# Fitting a nanobody to TolA

This site on TolA, from Pseudomonadales, poses a mixed chemical problem. A strand, neighbouring helices and loops set greasy valines beside lysines, glutamines and polar backbone. A binder must cover nonpolar surface while compensating any polar group it strips of water.

The target, possibly a single domain: MEAIQKDEAEVVEAVDTSESDQQLDEITQYKALIQQTMKRYWARPPSARNDMVVDLSISLLPGGEVKSVVIDRSSGNGAFDNSAVQAVQKAGRFSVPSDPVLFDRHFRHFKMRFKPDDLRY

The starting nanobody: EVQLAESGGGLVEPGGSLRLSCAASGRAFLAISMGWGRQAPGKQRELVATIPSNGNTNYVDSVKGRFTISRDNAKNTVYLQMNSLKPEDTAVYYCNAWTQVRRGYLEMSWGQGTQVTVSS

Folding the sequences together gives this model.
């Protein structure tokens, strides 16, 4: 039994159980928007392979402008790593909630995993 | 720490031209990508043009063909040549830079901005 679902870019975060159901829905919706934005801007290099994974930590300013990008785990391939970093830089901004508490807890710092979905043929 | 100083803003008539400059100092040798953003009254700041170290420039659609970004790496300076200016280009223009603070850590910095006003 195995669901094979491979996302090219993915937000990696545990949800804090102290949030209300309405806040959890909002967090989930904004995380999906972030993921959609990254899929739109990420241009996979032609040399990408299934075993290449890069993990990024991204910091935002209030309002969603990108402040910094950290490569937490390199894929071992500079072109692949740079493609993910460039996607974040090109996006420049993500949709985030205006509530400063939700922003601080769930959006100011977040992680994304980039991996190829290149075996679709 | 990277410091960014914009210049070249001002008042121009529609159809006019301006050239913006941004001098980077401090740890500017760590800058790997530079660019320009703008913030019109009541709007969020938006990226306008970027120039990474490999020279592959990017522009938002609204300025393609009118604006040209260029870079003088020896002076750590980026320029924005703005032609055929329109009233909707009125904004505070900010220089930005991505710098490698340490291996695998990139930060984005913005300058203080320079006002561009396009009006009859």
């Amino acid at each position: 039994m195995e669901a094979i679902q491979k996302d090219e870019a993915e937000v990696v975060e545990a949800v804090d159980t102290s949030e209300s159901d309405q806040q959890l829905d909002e967090i989930t919706q904004y995380k999906a928007l972030i993921q959609q934005t990254m899929k739109r801007y990420w241009a996979r290099p032609p040399s990408a392979r299934n075993d290449m994974v890069v993990d990024l930590s991204i910091s935002l300013l209030p309002g969603g402008e990108v402040k910094s990008v950290v490569i937490d785990r390199s894929s071992g391939n500079g072109a692949f790593d740079n493609s993910a970093v460039q996607a974040v830089q090109k996006a420049g901004r993500f949709s985030v909630p205006s509530d400063p508490v939700l922003f601080d807890r769930h959006f100011r710092h977040f992680k994304m995993r980039f991996k190829p979905d290149d075996l679709r043929y | 720490e990277v410091q960014l100083a914009e210049s070249g803003g001002g008042l121009v008539e529609p159809g006019g031209s301006l050239r913006l400059s941004c001098a980077a100092s401090g740890r500017a040798f760590l800058a790997i990508s530079m660019g320009w953003g703008r913030q019109a009254p009541g709007k969020q700041r938006e990226l306008v043009a970027t120039i990474p170290s490999n020279g592959n420039t990017n522009y938002v659609d609204s300025v393609k063909g009118r604006f040209t970004i260029s870079r003088d790496n020896a002076k750590n300076t980026v320029y924005l040549q703005m032609n055929s200016l329109k009233p909707e280009d009125t904004a505070v223009y900010y220089c930005n830079a991505w710098t490698q603070v340490r291996r695998g850590y990139l930060e984005m910095s913005w300058g203080q901005g320079t006002q561009v006003t396009v009006s009859s």

All structures and binding effects here are computed predictions, not measurements. Numbering is sequential along each chain rather than by an antibody scheme, and residues belong to the nanobody unless assigned to TolA. Each trial modifies the working design, the best so far. The starting nanobody has no reliably modelled position on TolA.

## Trial 1

The edits are methionine in place of Ile32, glutamate in place of Gly104, phenylalanine in place of Tyr105 and asparagine in place of Leu106. If they go ahead, the working design is predicted to remain the better binder. Neither molecule docks convincingly, so contacts cannot say why.

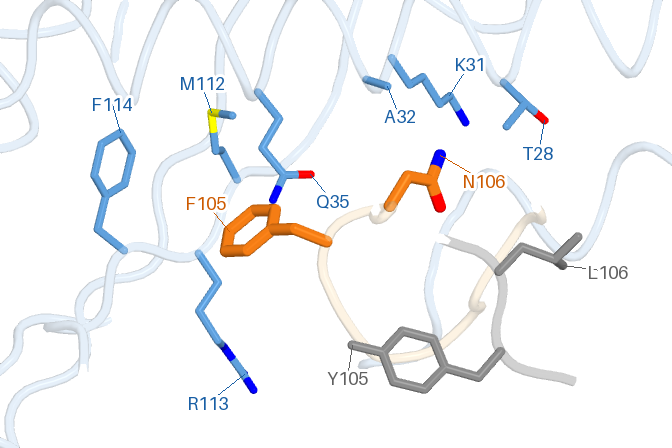
Asn106 and Phe105 (orange) with the old side chains (gray) laid onto the new pose, near TolA's Lys31, Gln35 and Phe114 (blue). The close-ups each come from a single predicted structure, whose polar contacts are dashed; the text goes by what most predictions agree on, which may be fewer bonds.

## Trial 2

For proline in place of Glu107, in the third binding loop (CDR3), the predicted call is worse. Proline removes a charge and a backbone NH, but with both poses uncertain, the cause stays open.

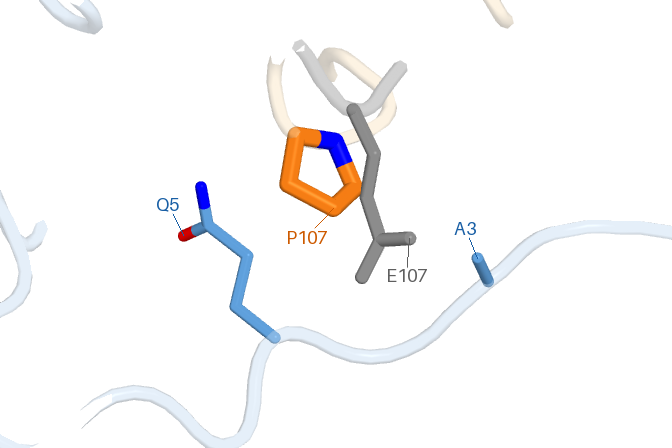
Proline in place of Glu107, the old binder laid onto the new pose, with TolA's Ala3 and Gln5.

## Trial 3

With aspartate in place of Asn58, in CDR2, the modelled hold on TolA is far firmer, and this becomes the working design. A credible pose emerges, yet Asp58 makes no lasting contact. Longer-range attraction to TolA's Lys90 is plausible, though only an inference.

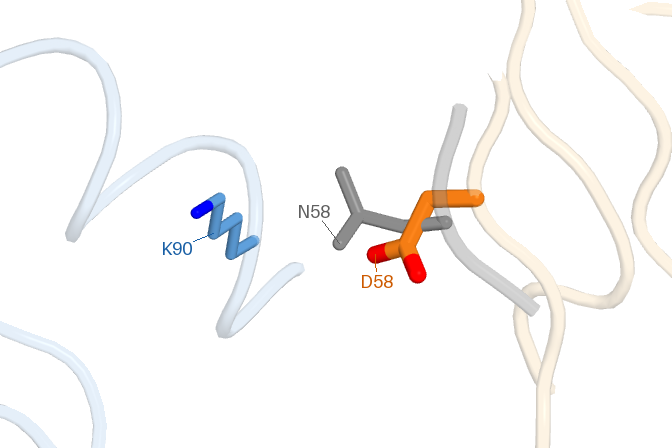
Aspartate in place of Asn58, with TolA's Lys90.

## Trial 4

CDR3 takes serine in place of Gly104, isoleucine in place of Tyr105, glutamine in place of Leu106 and aspartate in place of Glu107. The working design is expected to remain the better binder by far.

In that design, Gly104 and Leu106 hydrogen-bond backbone to backbone with TolA's Ile71 and Val69, like neighbouring strands in a sheet. Tyr105 rests on TolA's Val70, and Leu106 on its Val85. The variant has no dependable pose. Putting polar glutamine against valine may contribute, but no edit is isolated.

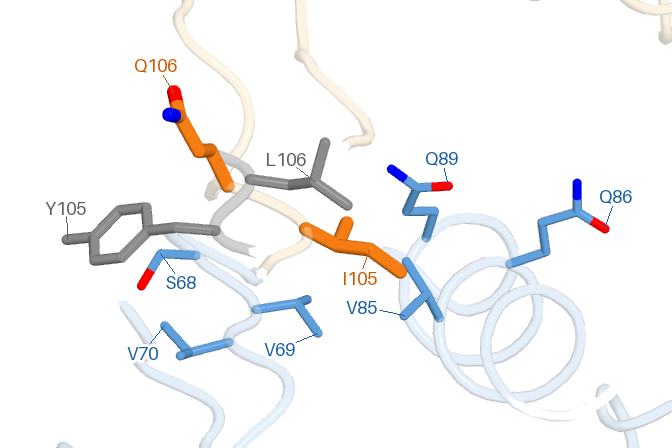
Ile105 and Gln106 laid onto the earlier pose, with TolA's Val69, Val70 and Val85.

## Trial 5

For glutamine in place of Glu107, the computed call is worse. Both residues only graze TolA's Lys67 and Ser68. Since their shapes are similar, the likely loss is charge attraction to that lysine.

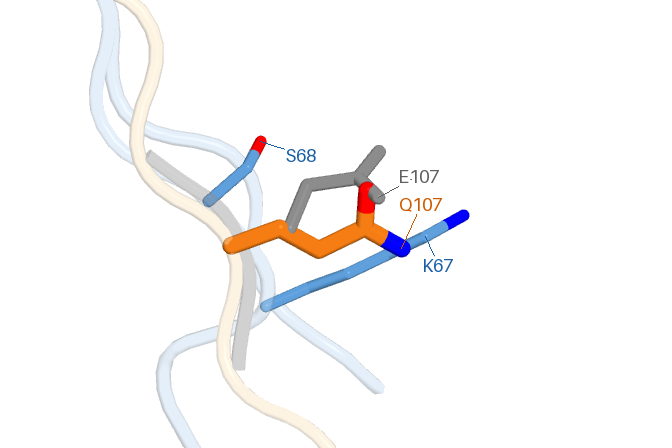
Glutamine in place of Glu107, with TolA's Lys67 and Ser68.

## Trial 6

This trial puts asparagine in place of Ile32, aspartate in place of Asn56, tyrosine in place of Leu106 and asparagine in place of Met108. The predicted hold is firmer, and all four are carried forward.

Asn108 keeps methionine's backbone bond to TolA's Lys67, now also lying against that residue and hydrogen-bonding to the backbone of TolA's Val66. Tyr106 preserves leucine's contacts. Two previously unengaged positions reach the target: Asn32 hydrogen-bonds to TolA's Gln89, and Asp56 brushes its Lys90. Elsewhere, Asp58 settles against that same lysine, and Trp98 against TolA's Lys67 and Ser68. Small amides seem to suit these polar partners, though the credit cannot be divided.

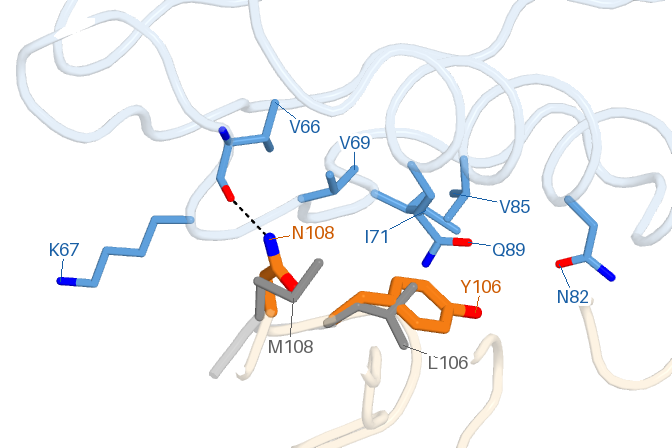
Tyr106 and Asn108 replacing leucine and methionine, with TolA's Val66, Lys67, Val69 and Val85.

## Trial 7

Next come serine in place of Pro52, asparagine in place of Asp58, and leucine in place of both Tyr106 and Asn108. If these go ahead, the working design is predicted to stay the better binder.

Both leucines keep the backbone pairing, but Leu108 loses the bond to TolA's Val66, as expected without a side-chain amide. Neither it nor Trp98 now packs against TolA's Lys67. Asn58 merely skims TolA's Lys90, and Ser52 loses proline's faint contact with its Gln86. Any of these losses could matter.

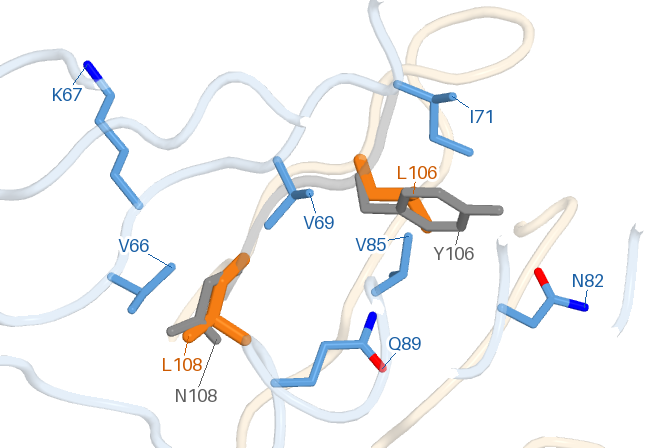
Leucine in place of Tyr106 and Asn108, with TolA's Val66, Lys67 and Val85.

## Trial 8

The edits are isoleucine in place of Ala31, asparagine in place of Pro52, aspartate in place of Asn54 and glutamate in place of Gln100. The predicted call is better, making this the working design.

Positions 31 and 100 still make no steady contact, 52 still grazes TolA's Gln86, and 54 stops doing so. The new interaction comes from unedited Asp56, a salt bridge to TolA's Lys90. The edits may reposition CDR2 or add helpful negative charge.

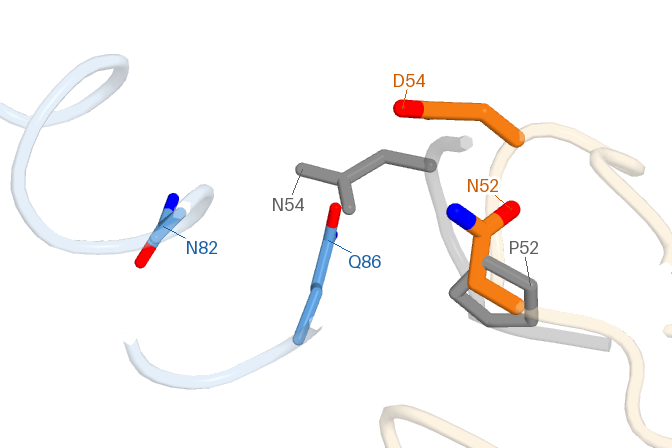
Asn52 and Asp54 replacing proline and asparagine, with TolA's Asn82 and Gln86.

## Trial 9

This variant has serine in place of Asn32, asparagine in place of Trp98, lysine in place of Glu107 and aspartate in place of Asn108. Judged against the working design, its modelled hold is far looser.

No trustworthy pose remains. Trp98 ordinarily spans TolA's Val66 through Val69 and its Gln89, too much surface for asparagine to cover. Lys107 also brings positive charge near TolA's Lys67, and Asp108 lacks asparagine's side-chain hydrogen-bond donor. All are plausible causes.

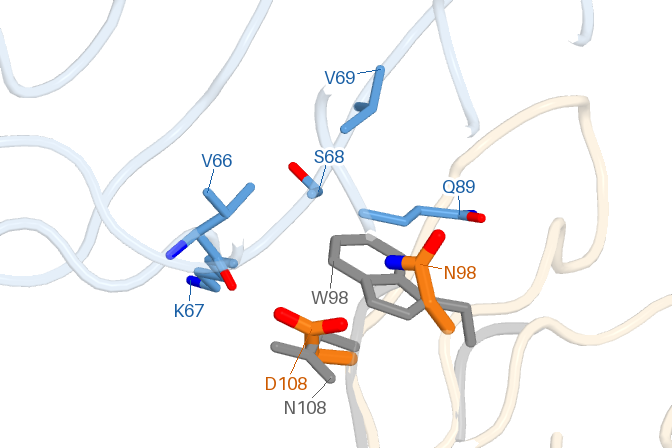
Asn98 and Asp108 laid onto the earlier pose, with TolA's Val66 through Val69 and Gln89.

## Trial 10

Here histidine goes in place of Asn32, proline in place of Gly104, phenylalanine in place of Tyr106 and serine in place of Glu107. The working design is expected to bind far better than this variant, which cannot be placed reliably. Proline's rigid ring and missing NH could disrupt Gly104's pairing with TolA's Ile71, although the charge at 107 also disappears and no edit is tested alone.

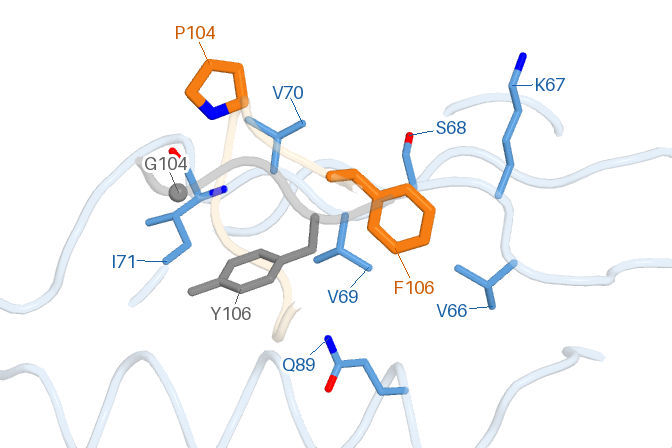
Phe106 and Pro104 laid onto the earlier pose, with TolA's Val66 through Ile71.

## Trial 11

For leucine in place of Tyr105, the computed call is about the same, and tyrosine stays. Both lean on TolA's Val70, suggesting that this contact needs nonpolar surface but no aromatic ring.

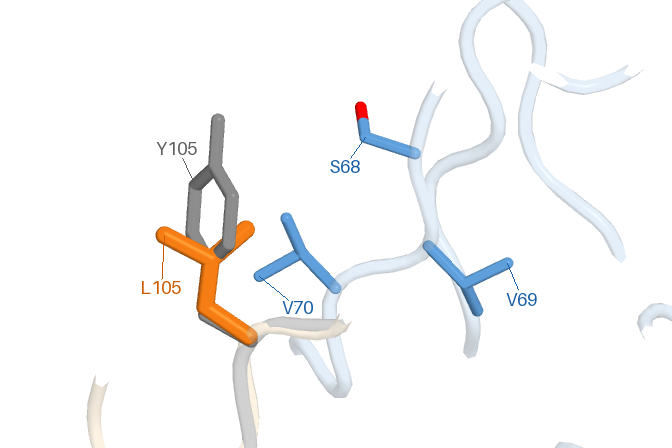
Leucine in place of Tyr105, with TolA's Ser68, Val69 and Val70.

## Trial 12

With isoleucine in place of Tyr106, the predicted hold is far looser. The backbone bond to TolA's Val69 and the packing on its Val85 survive, but Trp98 loses its packing against TolA's Lys67 and Ser68. Those contacts first appear in the variant that introduces Tyr106, and one vanishes in the variant that restores leucine. The ring may therefore help seat Trp98.

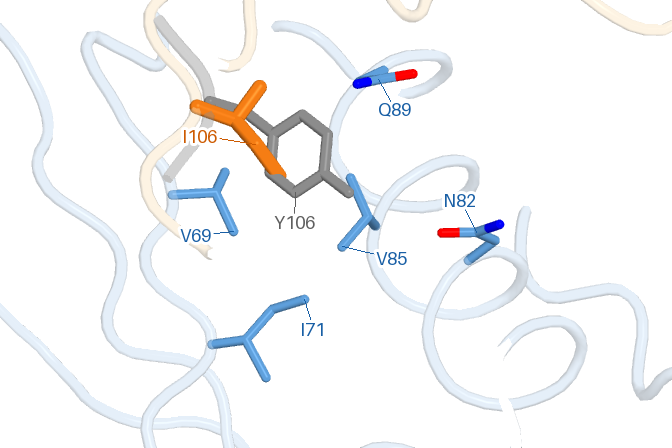
Isoleucine in place of Tyr106, with TolA's Val69, Val85 and Gln89.

## Trial 13

If glutamate goes in place of Asn32, the working design is predicted to remain the better binder. Glu32 hydrogen-bonds to TolA's Gln89, which Asn32 by now only brushes. However, Asp56 loses its salt bridge to TolA's Lys90, and Trp98 its packing on TolA's Lys67. A new bond can apparently cost more elsewhere than it earns.

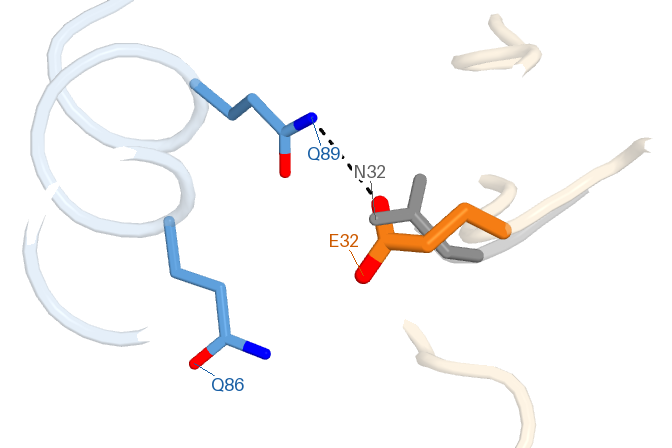
Glutamate in place of Asn32, with TolA's Gln86 and Gln89.

## Trial 14

For valine in place of Tyr105, the predicted call is no real difference, so tyrosine again stays. Even this small side chain packs against TolA's Val70, supporting the view that the position tolerates different sizes.

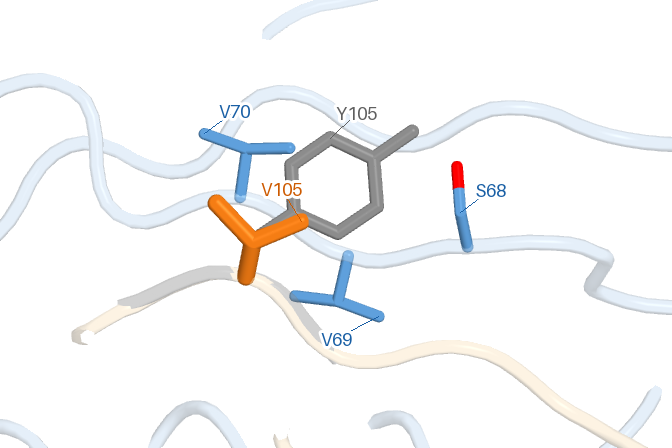
Valine in place of Tyr105, with TolA's Ser68, Val69 and Val70.

## Trial 15

The edits are serine in place of Thr50, alanine in place of Asn52, proline in place of Asp56 and glutamate in place of Gly104. Judged against the working design, the modelled hold is far looser.

Positions 50 and 52 keep their faint contacts with TolA's Lys90 and Gln86. Glu104 retains the backbone bond to TolA's Ile71 and adds packing there, while Tyr105 gains contact with TolA's Ser68. Pro56, however, gives up the salt bridge to TolA's Lys90. That loss is a likely contributor, though losing glycine's flexibility may also hurt.

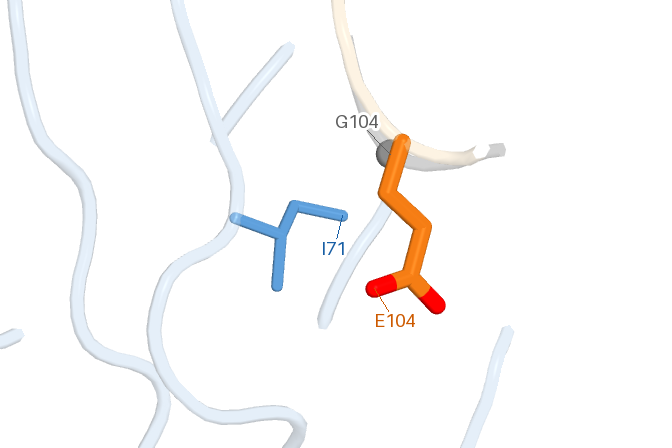
Glutamate in place of Gly104, with TolA's Ile71.

## What TolA wants from a binder

The best design comes from trial 8 and is predicted to bind far better than the start: EVQLAESGGGLVEPGGSLRLSCAASGRAFLINSMGWGRQAPGKQRELVATINSDGDTDYVDSVKGRFTISRDNAKNTVYLQMNSLKPEDTAVYYCNAWTEVRRGYYENSWGQGTQVTVSS

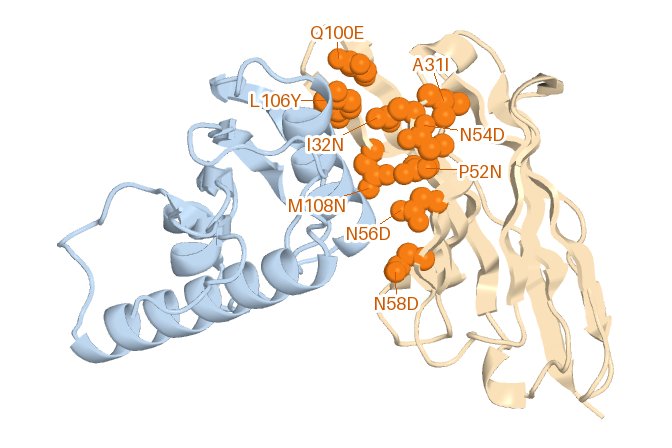
The whole complex, with TolA pale blue, the nanobody pale orange and side chains differing from the start as orange spheres.

This design carries the edits of trials 3, 6 and 8, and its interface is modelled with confidence. The predictions favor a CDR3 whose backbone at 104, 106 and 108 pairs with TolA's Ile71, Val69 and Lys67. They favor keeping glycine at 104, with broad tryptophan at 98, tyrosine at 106 and hydrogen-bonding asparagine at 108. Position 105 accepts tyrosine, leucine or valine.

Around that core, they favor acidic side chains near TolA's lysines: Asp56 and Asp58 by its Lys90, and Glu107 by its Lys67. The framework adds contacts that no trial tests. Gln44 and Arg45 meet TolA's Arg93, while Arg45 forms a salt bridge with TolA's Glu65 and Trp110 lies against that glutamate.

The predictions disfavor isoleucine at 106, glutamate at 32 and removing the charge at 107. Less certainly, since these edits come in groups, they also argue against shrinking Trp98 or placing proline at 56 or 104.